Fitting an antibody Fv to ribonuclease P protein component 1

The surface covered by the starting antibody was a pair of strands and the short loop joining them on ribonuclease P protein component 1 from Archaeoglobus fulgidus. It offered nonpolar side chains, positive charges and exposed backbone. All structures and outcomes described here were computed, and no affinity was measured.

Target sequence: MRGRLQGVELIARDWIGLMVEVVESPNHSEVGIKGEVVDETQNTLKIMTEKGLKVVAKRGRTFRVWYKGKIMRIKGDLINFRPEDRIKRGLMMLKRAKGVWI

Starting Fv: VH: QVQLQQSGPRLVRPSQTLSLTCAISGDSISNSRSFWSWIRQSPSRGLEWLGRTGFRDYWGNDYAVSVKSRITVNPDTSRNQFTLQLNSVTPEDTALYYCARMPFLGSTPLFYFDYWGQGTLVTVSS VL: QSALTQPASVSGSPGQSITISCTGTSSDIGGYNEVSWYQQHPDKAPKVLLYEVSKRPSGVSSRFSGSKSGNTASLTISGLQAEDQADYHCSSYDSSGGFVFGGGTKLTVL

Backbone model:
Amino acid sequence: MRGRLQGVELIARDWIGLMVEVVESPNHSEVGIKGEVVDETQNTLKIMTEKGLKVVAKRGRTFRVWYKGKIMRIKGDLINFRPEDRIKRGLMMLKRAKGVWI
Amino acid sequence: QVQLQQSGPRLVRPSQTLSLTCAISGDSISNSRSFWSWIRQSPSRGLEWLGRTGFRDYWGNDYAVSVKSRITVNPDTSRNQFTLQLNSVTPEDTALYYCARMPFLGSTPLFYFDYWGQGTLVTVSS
Amino acid sequence: QSALTQPASVSGSPGQSITISCTGTSSDIGGYNEVSWYQQHPDKAPKVLLYEVSKRPSGVSSRFSGSKSGNTASLTISGLQAEDQADYHCSSYDSSGGFVFGGGTKLTVL
């Protein structure tokens, strides 16, 4: 239950400053890209890795995200929205978790 | 050198609270670069992670789903130790209990246990 | 939360190499690189040998190596020695945000 609400939190916020790793991608060469997110657009993450800056699309990717002492697996399709739309979706998911599930 | 030294009762009656203490030397309980965990071992279930405390307000405590309703892990910064409290015990809680440290690299937890206490065998029996 | 499957026992002669398997699911070993191995001698606490599949902490012999493929992790002990006789446990972070352990493998050095 707690991990589910933290997943909703991640969908509703930007990922700037979070450690992430690409674990599934239609571009196989991207698998294993790991680092801190330094910038984010509607469709992409800019990730600072040990080998330099990488830009990775969100759609079709799966990310591991280090958040609040846990590692969470989030599909990039869930965050492939404008910031204002992610906030709305996150609030909707949070209301369902609190209202519908209780 | 980091050492974890355990203490607590060996026998607890059913429905009572199991309480164990882990004293830390060579490190600090208030260190934001470590989590402090409890793990138990039994013949039937093997090793089982129970939960952890972290530094106070940043990452919070986390508990295994199987014991979440009954467990509390508390730091005691003045004594450089942390405790396990497991409420409403049954004979199925009989196990060898360990405390352990989860190290960080920088601000990132490494998700393994590098130092362990000596273990405390707790029997839950009437 | 899932139990990881290990063989109950393995054996080898001094100087040989042995491998211990640890099989889980996509919710643990398959999905996470936070896989670790522990050695436990009788009446002693576990001691970490490997973390993140194959990384050795300071002070652990290079005779211990690790790998994973799909849902299976492996511990290899080369140059087997009498003091390697112990129980060996694998562990993985899992999708519930906790840890799962294997049932343990007793290694006998013949």
């Amino acid at each position: 239950m707690r991990g589910r609400l933290q997943g909703v939190e991640l969908i509703a916020r930007d990922w700037i400053g979070l450690m992430v790793e690409v674990v599934e991608s239609p571009n196989h060469s991207e698998v294993g890209i790991k680092g801190e997110v330094v910038d984010e657009t509607q469709n992409t993450l800019k990730i600072m890795t040990e080998k330099g800056l990488k830009v990775v699309a969100k759609r079709g990717r799966t990310f591991r995200v280090w958040y609040k002492g846990k590692i969470m697996r989030i599909k990039g399709d869930l965050i492939n929205f404008r910031p204002e739309d992610r906030i709305k979706r996150g609030l909707m998911m949070l209301k369902r978790a609190k209202g519908v599930w209780i | 050198q980091v050492q974890l030294q355990q203490s607590g009762p060996r026998l607890v009656r059913p429905s009572q609270t199991l309480s164990l203490t882990c004293a830390i030397s060579g490190d600090s309980i208030s260190n934001s670069r470590s989590f402090w965990s409890w793990i138990r071992q039994s013949p039937s279930r093997g090793l089982e992670w129970l939960g952890r405390t972290g530094f106070r307000d940043y990452w919070g405590n986390d508990y295994a789903v199987s014991v979440k309703s009954r467990i509390t892990v508390n730091p005691d910064t003045s004594r450089n130790q942390f405790t396990l409290q497991l409420n409403s015990v049954t004979p199925e809680d009989t196990a060898l209990y360990y405390c352990a440290r989860m190290p960080f690299l920088g601000s990132t937890p490494l998700f393994y246990f590098d130092y362990w206490g000596q273990g405390t065998l707790v029997t839950v029996s009437s | 939360q899932s139990a990881l499957t290990q063989p109950a026992s393995v054996s080898g002669s001094p100087g040989q190499s042995i491998t211990i398997s640890c099989t889980g699911t996509s919710s643990d070993i398959g999905g996470y690189n936070e896989v670790s191995w522990y050695q436990q001698h009788p009446d002693k606490a576990p001691k970490v040998l490997l973390y993140e599949v194959s990384k050795r902490p300071s002070g652990v012999s290079s005779r211990f190596s690790g790998s994973k493929s799909g849902n299976t992790a492996s511990l290899t002990i080369s140059g087997l020695q009498a003091e390697d006789q112990a129980d060996y446990h694998c562990s993985s972070y899992d999708s519930s945000g906790g840890f799962v352990f294997g049932g343990g493998t007793k290694l006998t050095v013949l």

Binder residues carry the prefix HC (heavy chain) or LC (light chain), and residues without a prefix belong to the target. Numbering is sequential along each chain.

In the starting model, HC F35 and HC W59 rested on the target's K68–G69 loop, HC T108 on W66, and HC F111 on K70 and I71. LC Y32, LC E34 and LC Y93 gathered around I71. Salt bridges joined HC D62 to K70 and LC E34 to R64. Each round edited the running best and was compared with it.

In round 1, HC F35Y/G106R, taken as a pair, appeared to favor binding in the prediction. HC Y35 in CDR-H1 lay against G69 as the phenylalanine had, while HC position 106 in CDR-H3 made no lasting contact before or after. Elsewhere, HC R52 gained a hydrogen bond to the backbone of G69, and HC W59 left the loop. Neither edit could be credited separately, and both were carried forward.

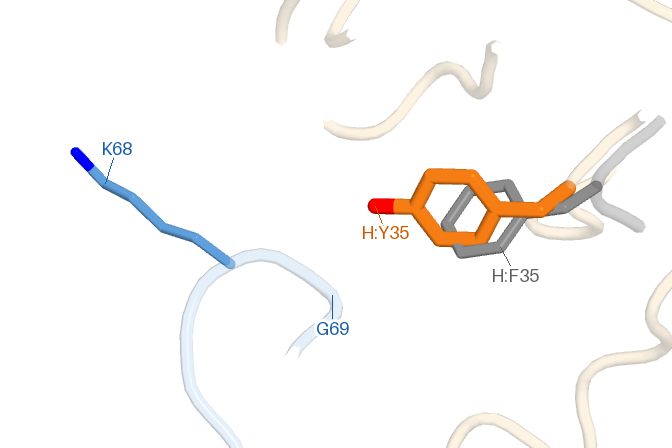
HC F35Y beside K68 and G69, with the old side chain in gray, the new one in orange and target residues in blue. Each close-up shows one of several predicted models, with close polar atoms joined by dashes; a bond that most other predictions lack is treated as absent in the text.

In round 2, the LC S95D variant lost predicted affinity and was set aside. The CDR-L3 serine had grazed I102, and the aspartate only grazed R73, forming no salt bridge. A carboxylate near an interface may give up water without compensation, which could explain a loss even though HC W59 returned to the loop.

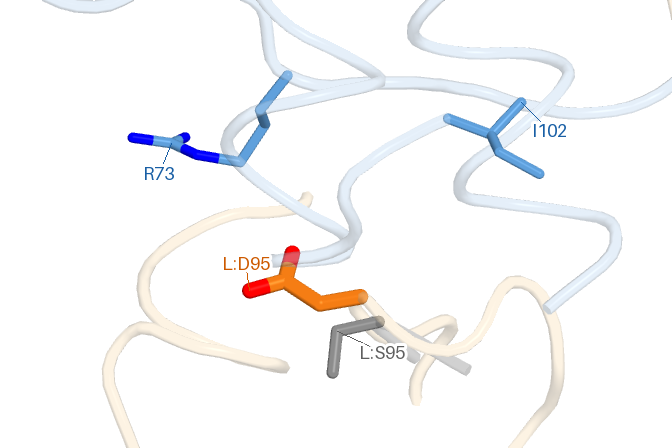
LC S95D with R73 and I102.

In round 3, the HC R56G variant was predicted to engage the target about as strongly as the running best did. Neither residue at this CDR-H2 position held a steady contact, which probably explained the tolerance. Elsewhere, HC T108 reached M19, and LC Y32 traded packing on I71 for a hydrogen bond to the backbone of I102. The edit was not kept.

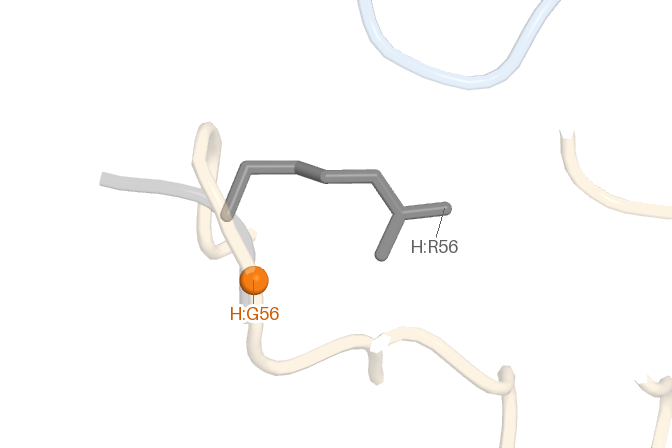
HC R56G, with no target residue near enough to draw.

Round 4 tested HC P109M, and predicted affinity stayed about level. The CDR-H3 proline had only brushed W66, and methionine found no steady partner. HC Y58 gained hydrogen bonds to Q6 and the backbone of K68 while HC T108 left W66, changes that may have offset each other. Proline stayed.

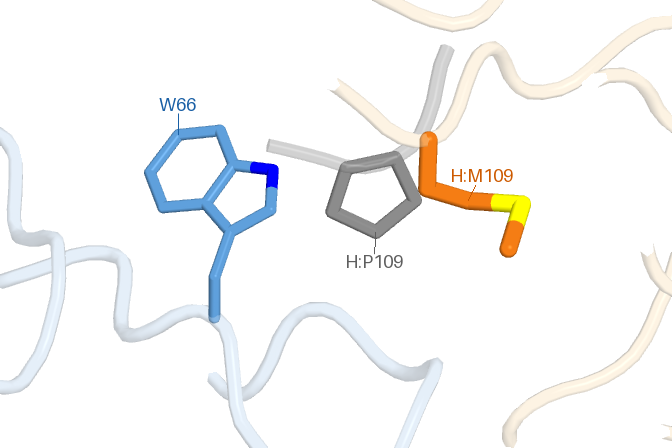
HC P109M beside W66.

In round 5, HC R52L/LC N33E appeared to disfavor modelled binding severely and was discarded. HC R52 in CDR-H2 had hydrogen-bonded to the backbone of G69, which a leucine side chain cannot do. LC N33 in CDR-L1 had lain at the fringe of E21 and R64. The variant could not be placed reliably on the target, and either edit might have been responsible.

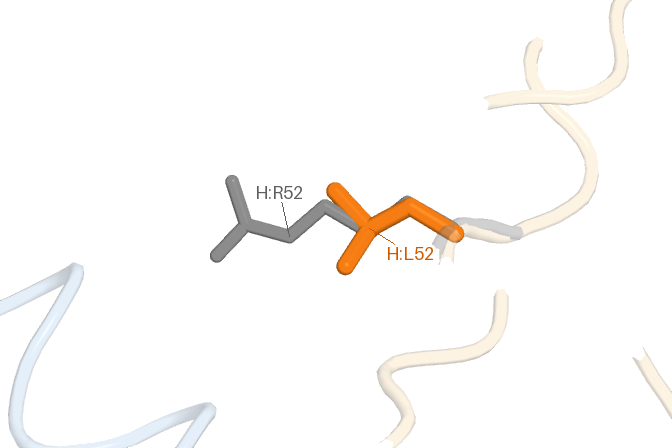
HC R52L, with the old binder overlaid on the new pose and no target residue in range.

In round 6, the HC P103L variant gained predicted affinity and became the running best. Neither proline nor leucine made a steady contact, but the binder shifted on the target. HC Y35 now pressed against K68 and hydrogen-bonded to its backbone, and HC R52 settled against G69. HC T108 left W66, and LC E34 lost its salt bridge to R64. The benefit seemed indirect: replacing a rigid proline may have let CDR-H3 adopt a better-fitting shape.

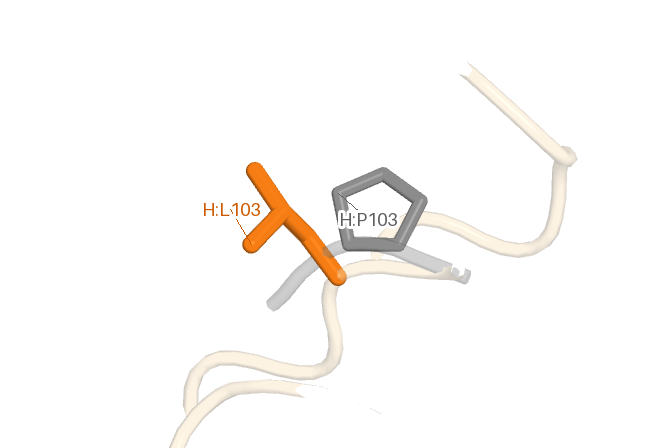
HC P103L, with the old binder overlaid on the new pose and no target residue in range.

In round 7, the LC Y93M variant was predicted to engage the target far less strongly than the running best did. The CDR-L3 tyrosine had covered K70 and I71 and hydrogen-bonded to the backbone of I71. Methionine offers neither a flat ring nor a hydroxyl, a likely cause, although no dependable pose was available to confirm it. Tyrosine was retained.

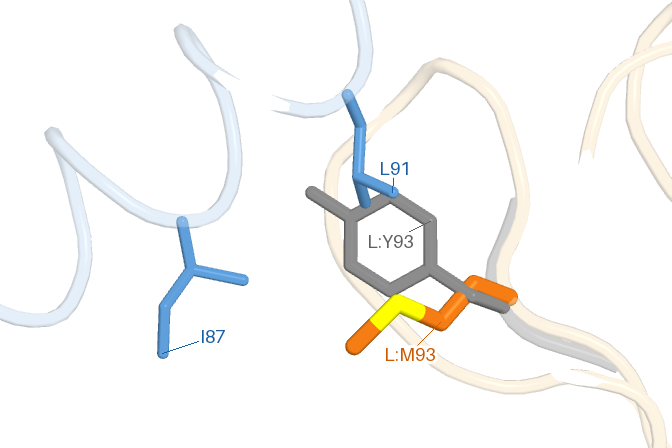
LC Y93M with I87 and L91, the old binder overlaid on the new pose.

Round 8 tested HC R56G/R106P, and predicted affinity fell sharply. In the running best, both arginines now reached the target. HC R56 lay against K68 and bonded to it through its own backbone, while HC R106 hydrogen-bonded to the backbone of I16, close to the like charge of R13. Glycine may have loosened one loop and proline distorted the other, but the variant's placement was uncertain. Both edits were dropped.

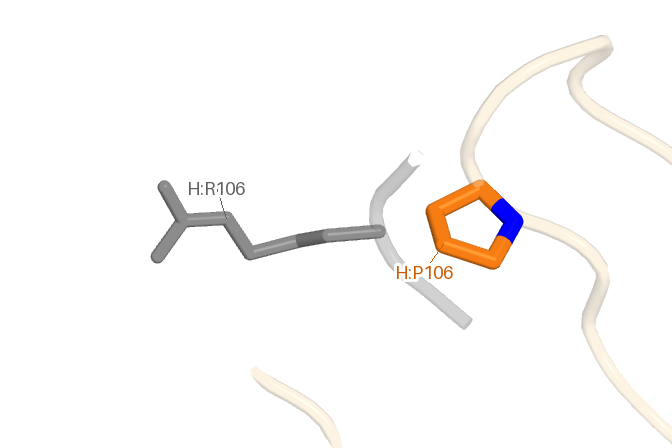
HC R106P, with the old binder overlaid on the new pose and no target residue in range.

In round 9, HC R56G/R106M appeared to disfavor computed binding and was not kept. HC M106 sat against L18 and made a backbone-to-backbone hydrogen bond with M19, with no charge to oppose R13. HC G56, however, scarcely reached K68, and HC Y58 lost its hydrogen bond to E9 and moved to R2. The glycine, tolerated in round 3, may have become costly once that position had contacts to lose, though the pair did not isolate it.

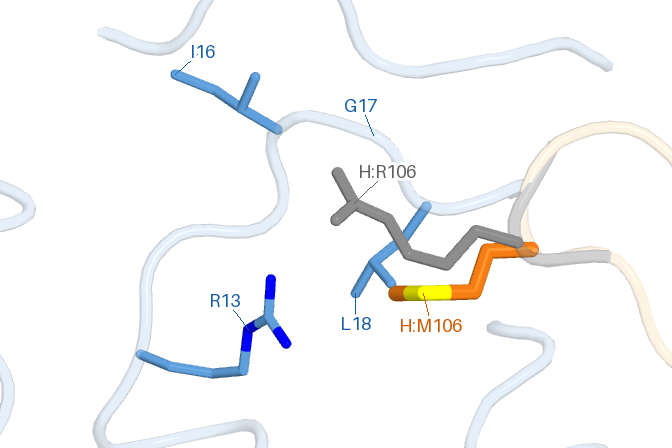
HC R106M with R13, I16, G17 and L18.

In round 10, the HC R106M/LC F99W variant lost a great deal of predicted affinity and was discarded. It gave no trustworthy pose. Methionine removed the arginine that had bonded to I16, but it had been compatible with a defined pose in round 9. LC F99 in CDR-L3 had made no steady target contact, so the bulkier tryptophan might have disturbed the antibody's own packing, a possibility not tested alone.

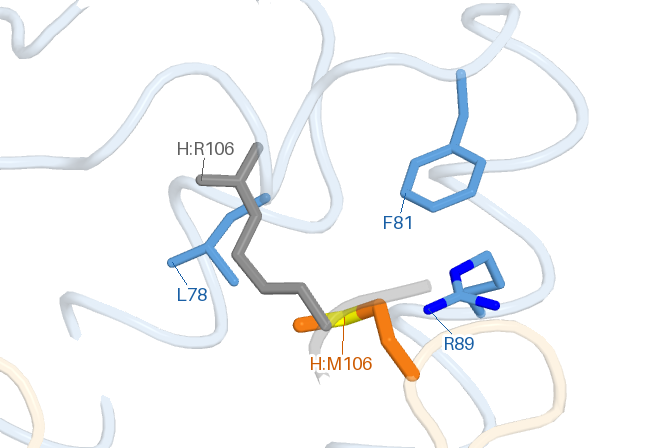
HC R106M with L78, F81 and R89, the old binder overlaid on the new pose.

In round 11, the LC E34M variant was expected to engage the target far less strongly than the running best did. Although its early salt bridge was gone, this CDR-L1 glutamate had hydrogen-bonded to W66 and leaned on W66 and I71. Methionine has similar length but is a poor hydrogen-bond acceptor, suggesting that the polar tip mattered. The new pose was too uncertain to interpret, and glutamate stayed.

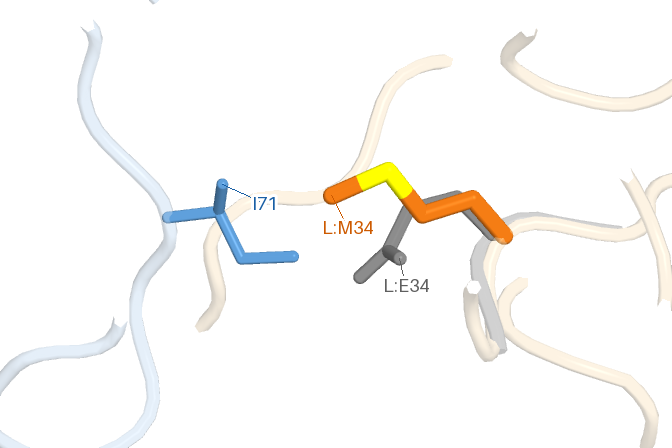
LC E34M with I71, the old binder overlaid on the new pose.

Round 12 tested HC F104Y, and predicted affinity went down. The CDR-H3 phenylalanine had lain across W66, Y67, K68 and G69. Tyrosine hydrogen-bonded to the backbones of W66, Y67 and K68 but packed only against K68 and G69. Neighboring packing on K70, R64 and I71 was also lost, although LC E34 gained a salt bridge to K34. Accommodating the hydroxyl apparently cost more than the new bonds repaid, and the edit was dropped.

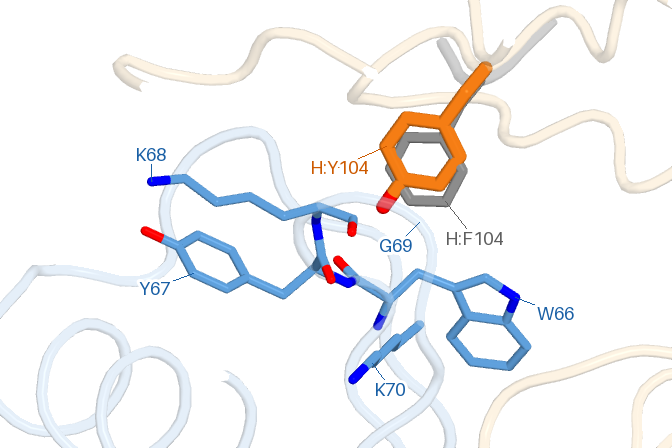
HC F104Y with the target segment from W66 to K70.

In round 13, HC F111D/LC Y93E appeared to disfavor modelled binding heavily and was rejected. HC F111 in CDR-H3 had contacted W66, G69, K70 and I71, sharing the latter two with LC Y93. Acids might seem suited to a lysine-bearing surface, but these rings had supplied broad packing that carboxylates probably could not replace. No reliable pose emerged.

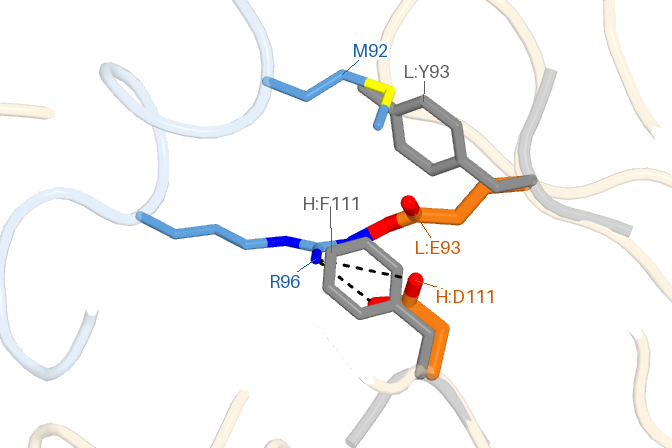
HC F111D/LC Y93E with M92 and R96, the old binder overlaid on the new pose.

In round 14, the HC R106S variant gained predicted affinity and became the running best. Serine gave up the hydrogen bond to I16, removed the positive charge near R13 and formed a backbone-to-backbone hydrogen bond with M19. Relief of repulsion and close backbone pairing plausibly explained the gain. Methionine had made the same bond in round 9, where the accompanying edit may have masked any benefit.

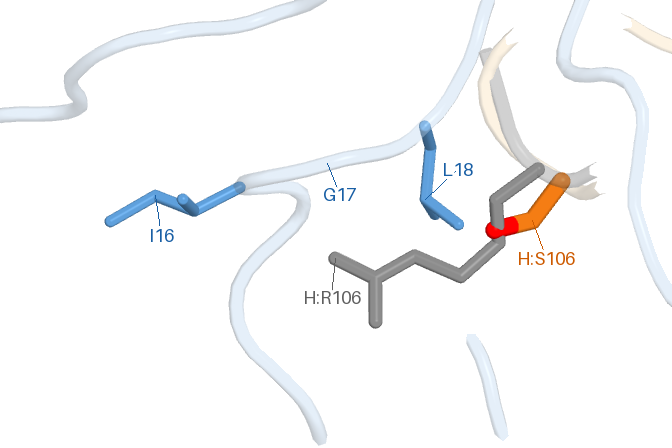
HC R106S with I16, G17 and L18.

In round 15, the HC R56G/W59G variant was predicted to engage the target far less strongly than the running best did. HC position 56 lost its hold on K68, while HC position 59 exchanged a marginal contact with R2 for one with K68. The salt bridge from HC D57 to K68 and the hydrogen bond from HC Y58 to E9 disappeared as bonds around the target loop rearranged. Two glycines may have left CDR-H2 too flexible, and neither was kept.

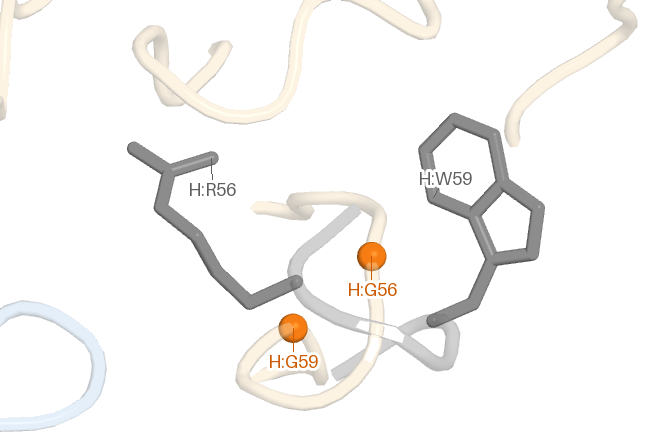
HC R56G/W59G, with the old binder overlaid on the new pose and no target residue in range.

Round 16 tested HC F104Q, and predicted affinity dropped steeply. Glutamine replaced the ring spanning W66 to G69 with a flexible polar chain, and the binder had no convincing placement. Together with the tyrosine result, this suggested that the site preferred a wholly nonpolar ring. Phenylalanine remained.

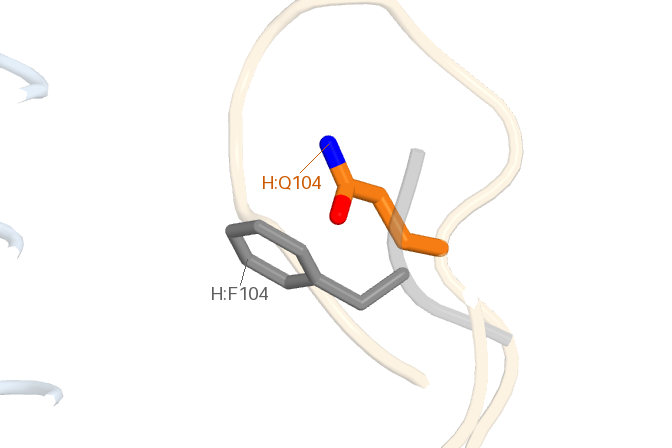
HC F104Q, with the old binder overlaid on the new pose and no target residue in range.

In round 17, HC W59G, taken on its own, appeared to disfavor computed binding strongly and was discarded. Tryptophan had merely skimmed R2, and glycine held no contact, so direct interactions did not explain the size of the loss. HC R56 let go of K68 and HC Y35 stopped packing against it, despite some new contacts nearby. The tryptophan probably supported the shape of CDR-H2, and its removal could also have accounted for round 15.

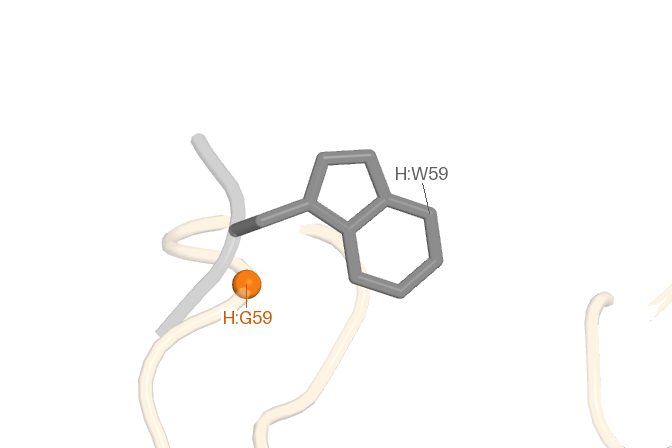
HC W59G, with no target residue near enough to draw.

In round 18, the HC Y35F/S107R variant lost predicted affinity and was not kept. HC F35 still rested on K68 and G69 but lacked the hydroxyl needed to bond to the backbone of K68. HC R107 in CDR-H3 kept the serine's contact with E36 and added a salt bridge, while several CDR-H2 contacts rearranged. The new charge pair was evidently insufficient, though the loss could not be assigned to either edit.

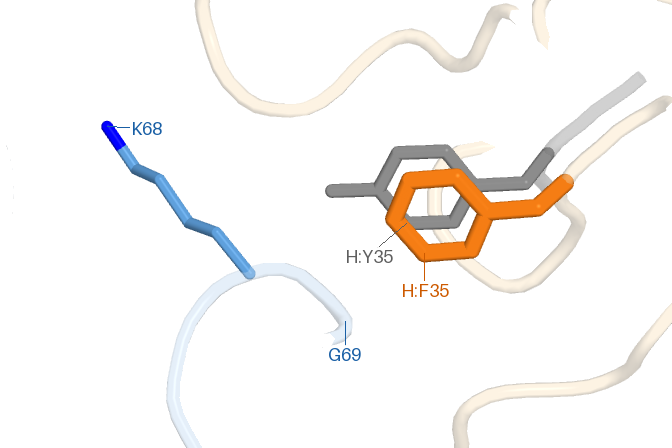
HC Y35F beside K68 and G69.

In round 19, the HC S107H variant was predicted to engage the target less strongly than the running best did. Serine had nestled against E36, whereas histidine only grazed G17, M19 and E36. HC S106 lost its backbone bond with M19, and HC N61 lost its bond to R2. The larger side chain may have held CDR-H3 away from the strand, and serine was retained.

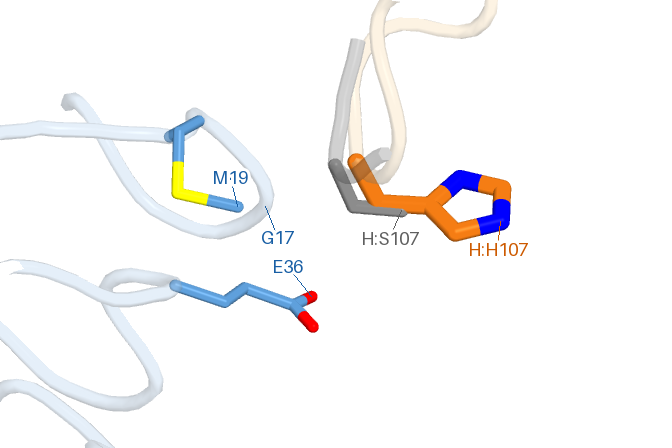
HC S107H with G17, M19 and E36.

The best design overall came from round 14 and differed from the start by HC F35Y/P103L/G106S, with the light chain unchanged. It was predicted to bind far better than the starting Fv, although confidence in its modelled interface was only moderate.

Final Fv: VH: QVQLQQSGPRLVRPSQTLSLTCAISGDSISNSRSYWSWIRQSPSRGLEWLGRTGFRDYWGNDYAVSVKSRITVNPDTSRNQFTLQLNSVTPEDTALYYCARMLFLSSTPLFYFDYWGQGTLVTVSS VL: QSALTQPASVSGSPGQSITISCTGTSSDIGGYNEVSWYQQHPDKAPKVLLYEVSKRPSGVSSRFSGSKSGNTASLTISGLQAEDQADYHCSSYDSSGGFVFGGGTKLTVL

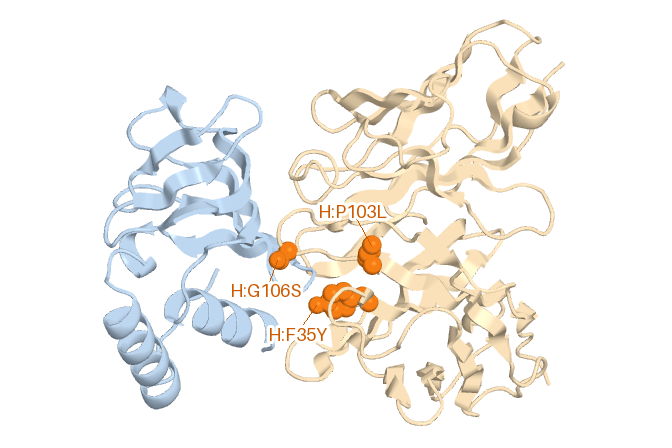
The whole final complex, with the target in pale blue, the binder in pale orange and side chains that differ from the start as orange spheres.

The predictions favored aromatic cover over the target segment from W66 to I71, supplied by HC F104, HC F111 and LC Y93. Around it they favored well-placed polar groups: HC Y35 and HC R52 bonding to the backbone of K68 and G69, LC E34 bonding to W66, and the acids HC D57, HC D62 and LC E52 pairing with K68, K70 and K34, respectively. Small, uncharged serines at HC 106 and HC 107 suited the approach to M19 and E36. HC L103 and HC W59 mattered with little direct contact, probably by shaping their loops. The changes to avoid, on these predictions, were added polarity or lost rings in the aromatic core, a nonpolar replacement for LC E34, positive charge near R13, bulk at HC 107 and glycine in place of HC W59.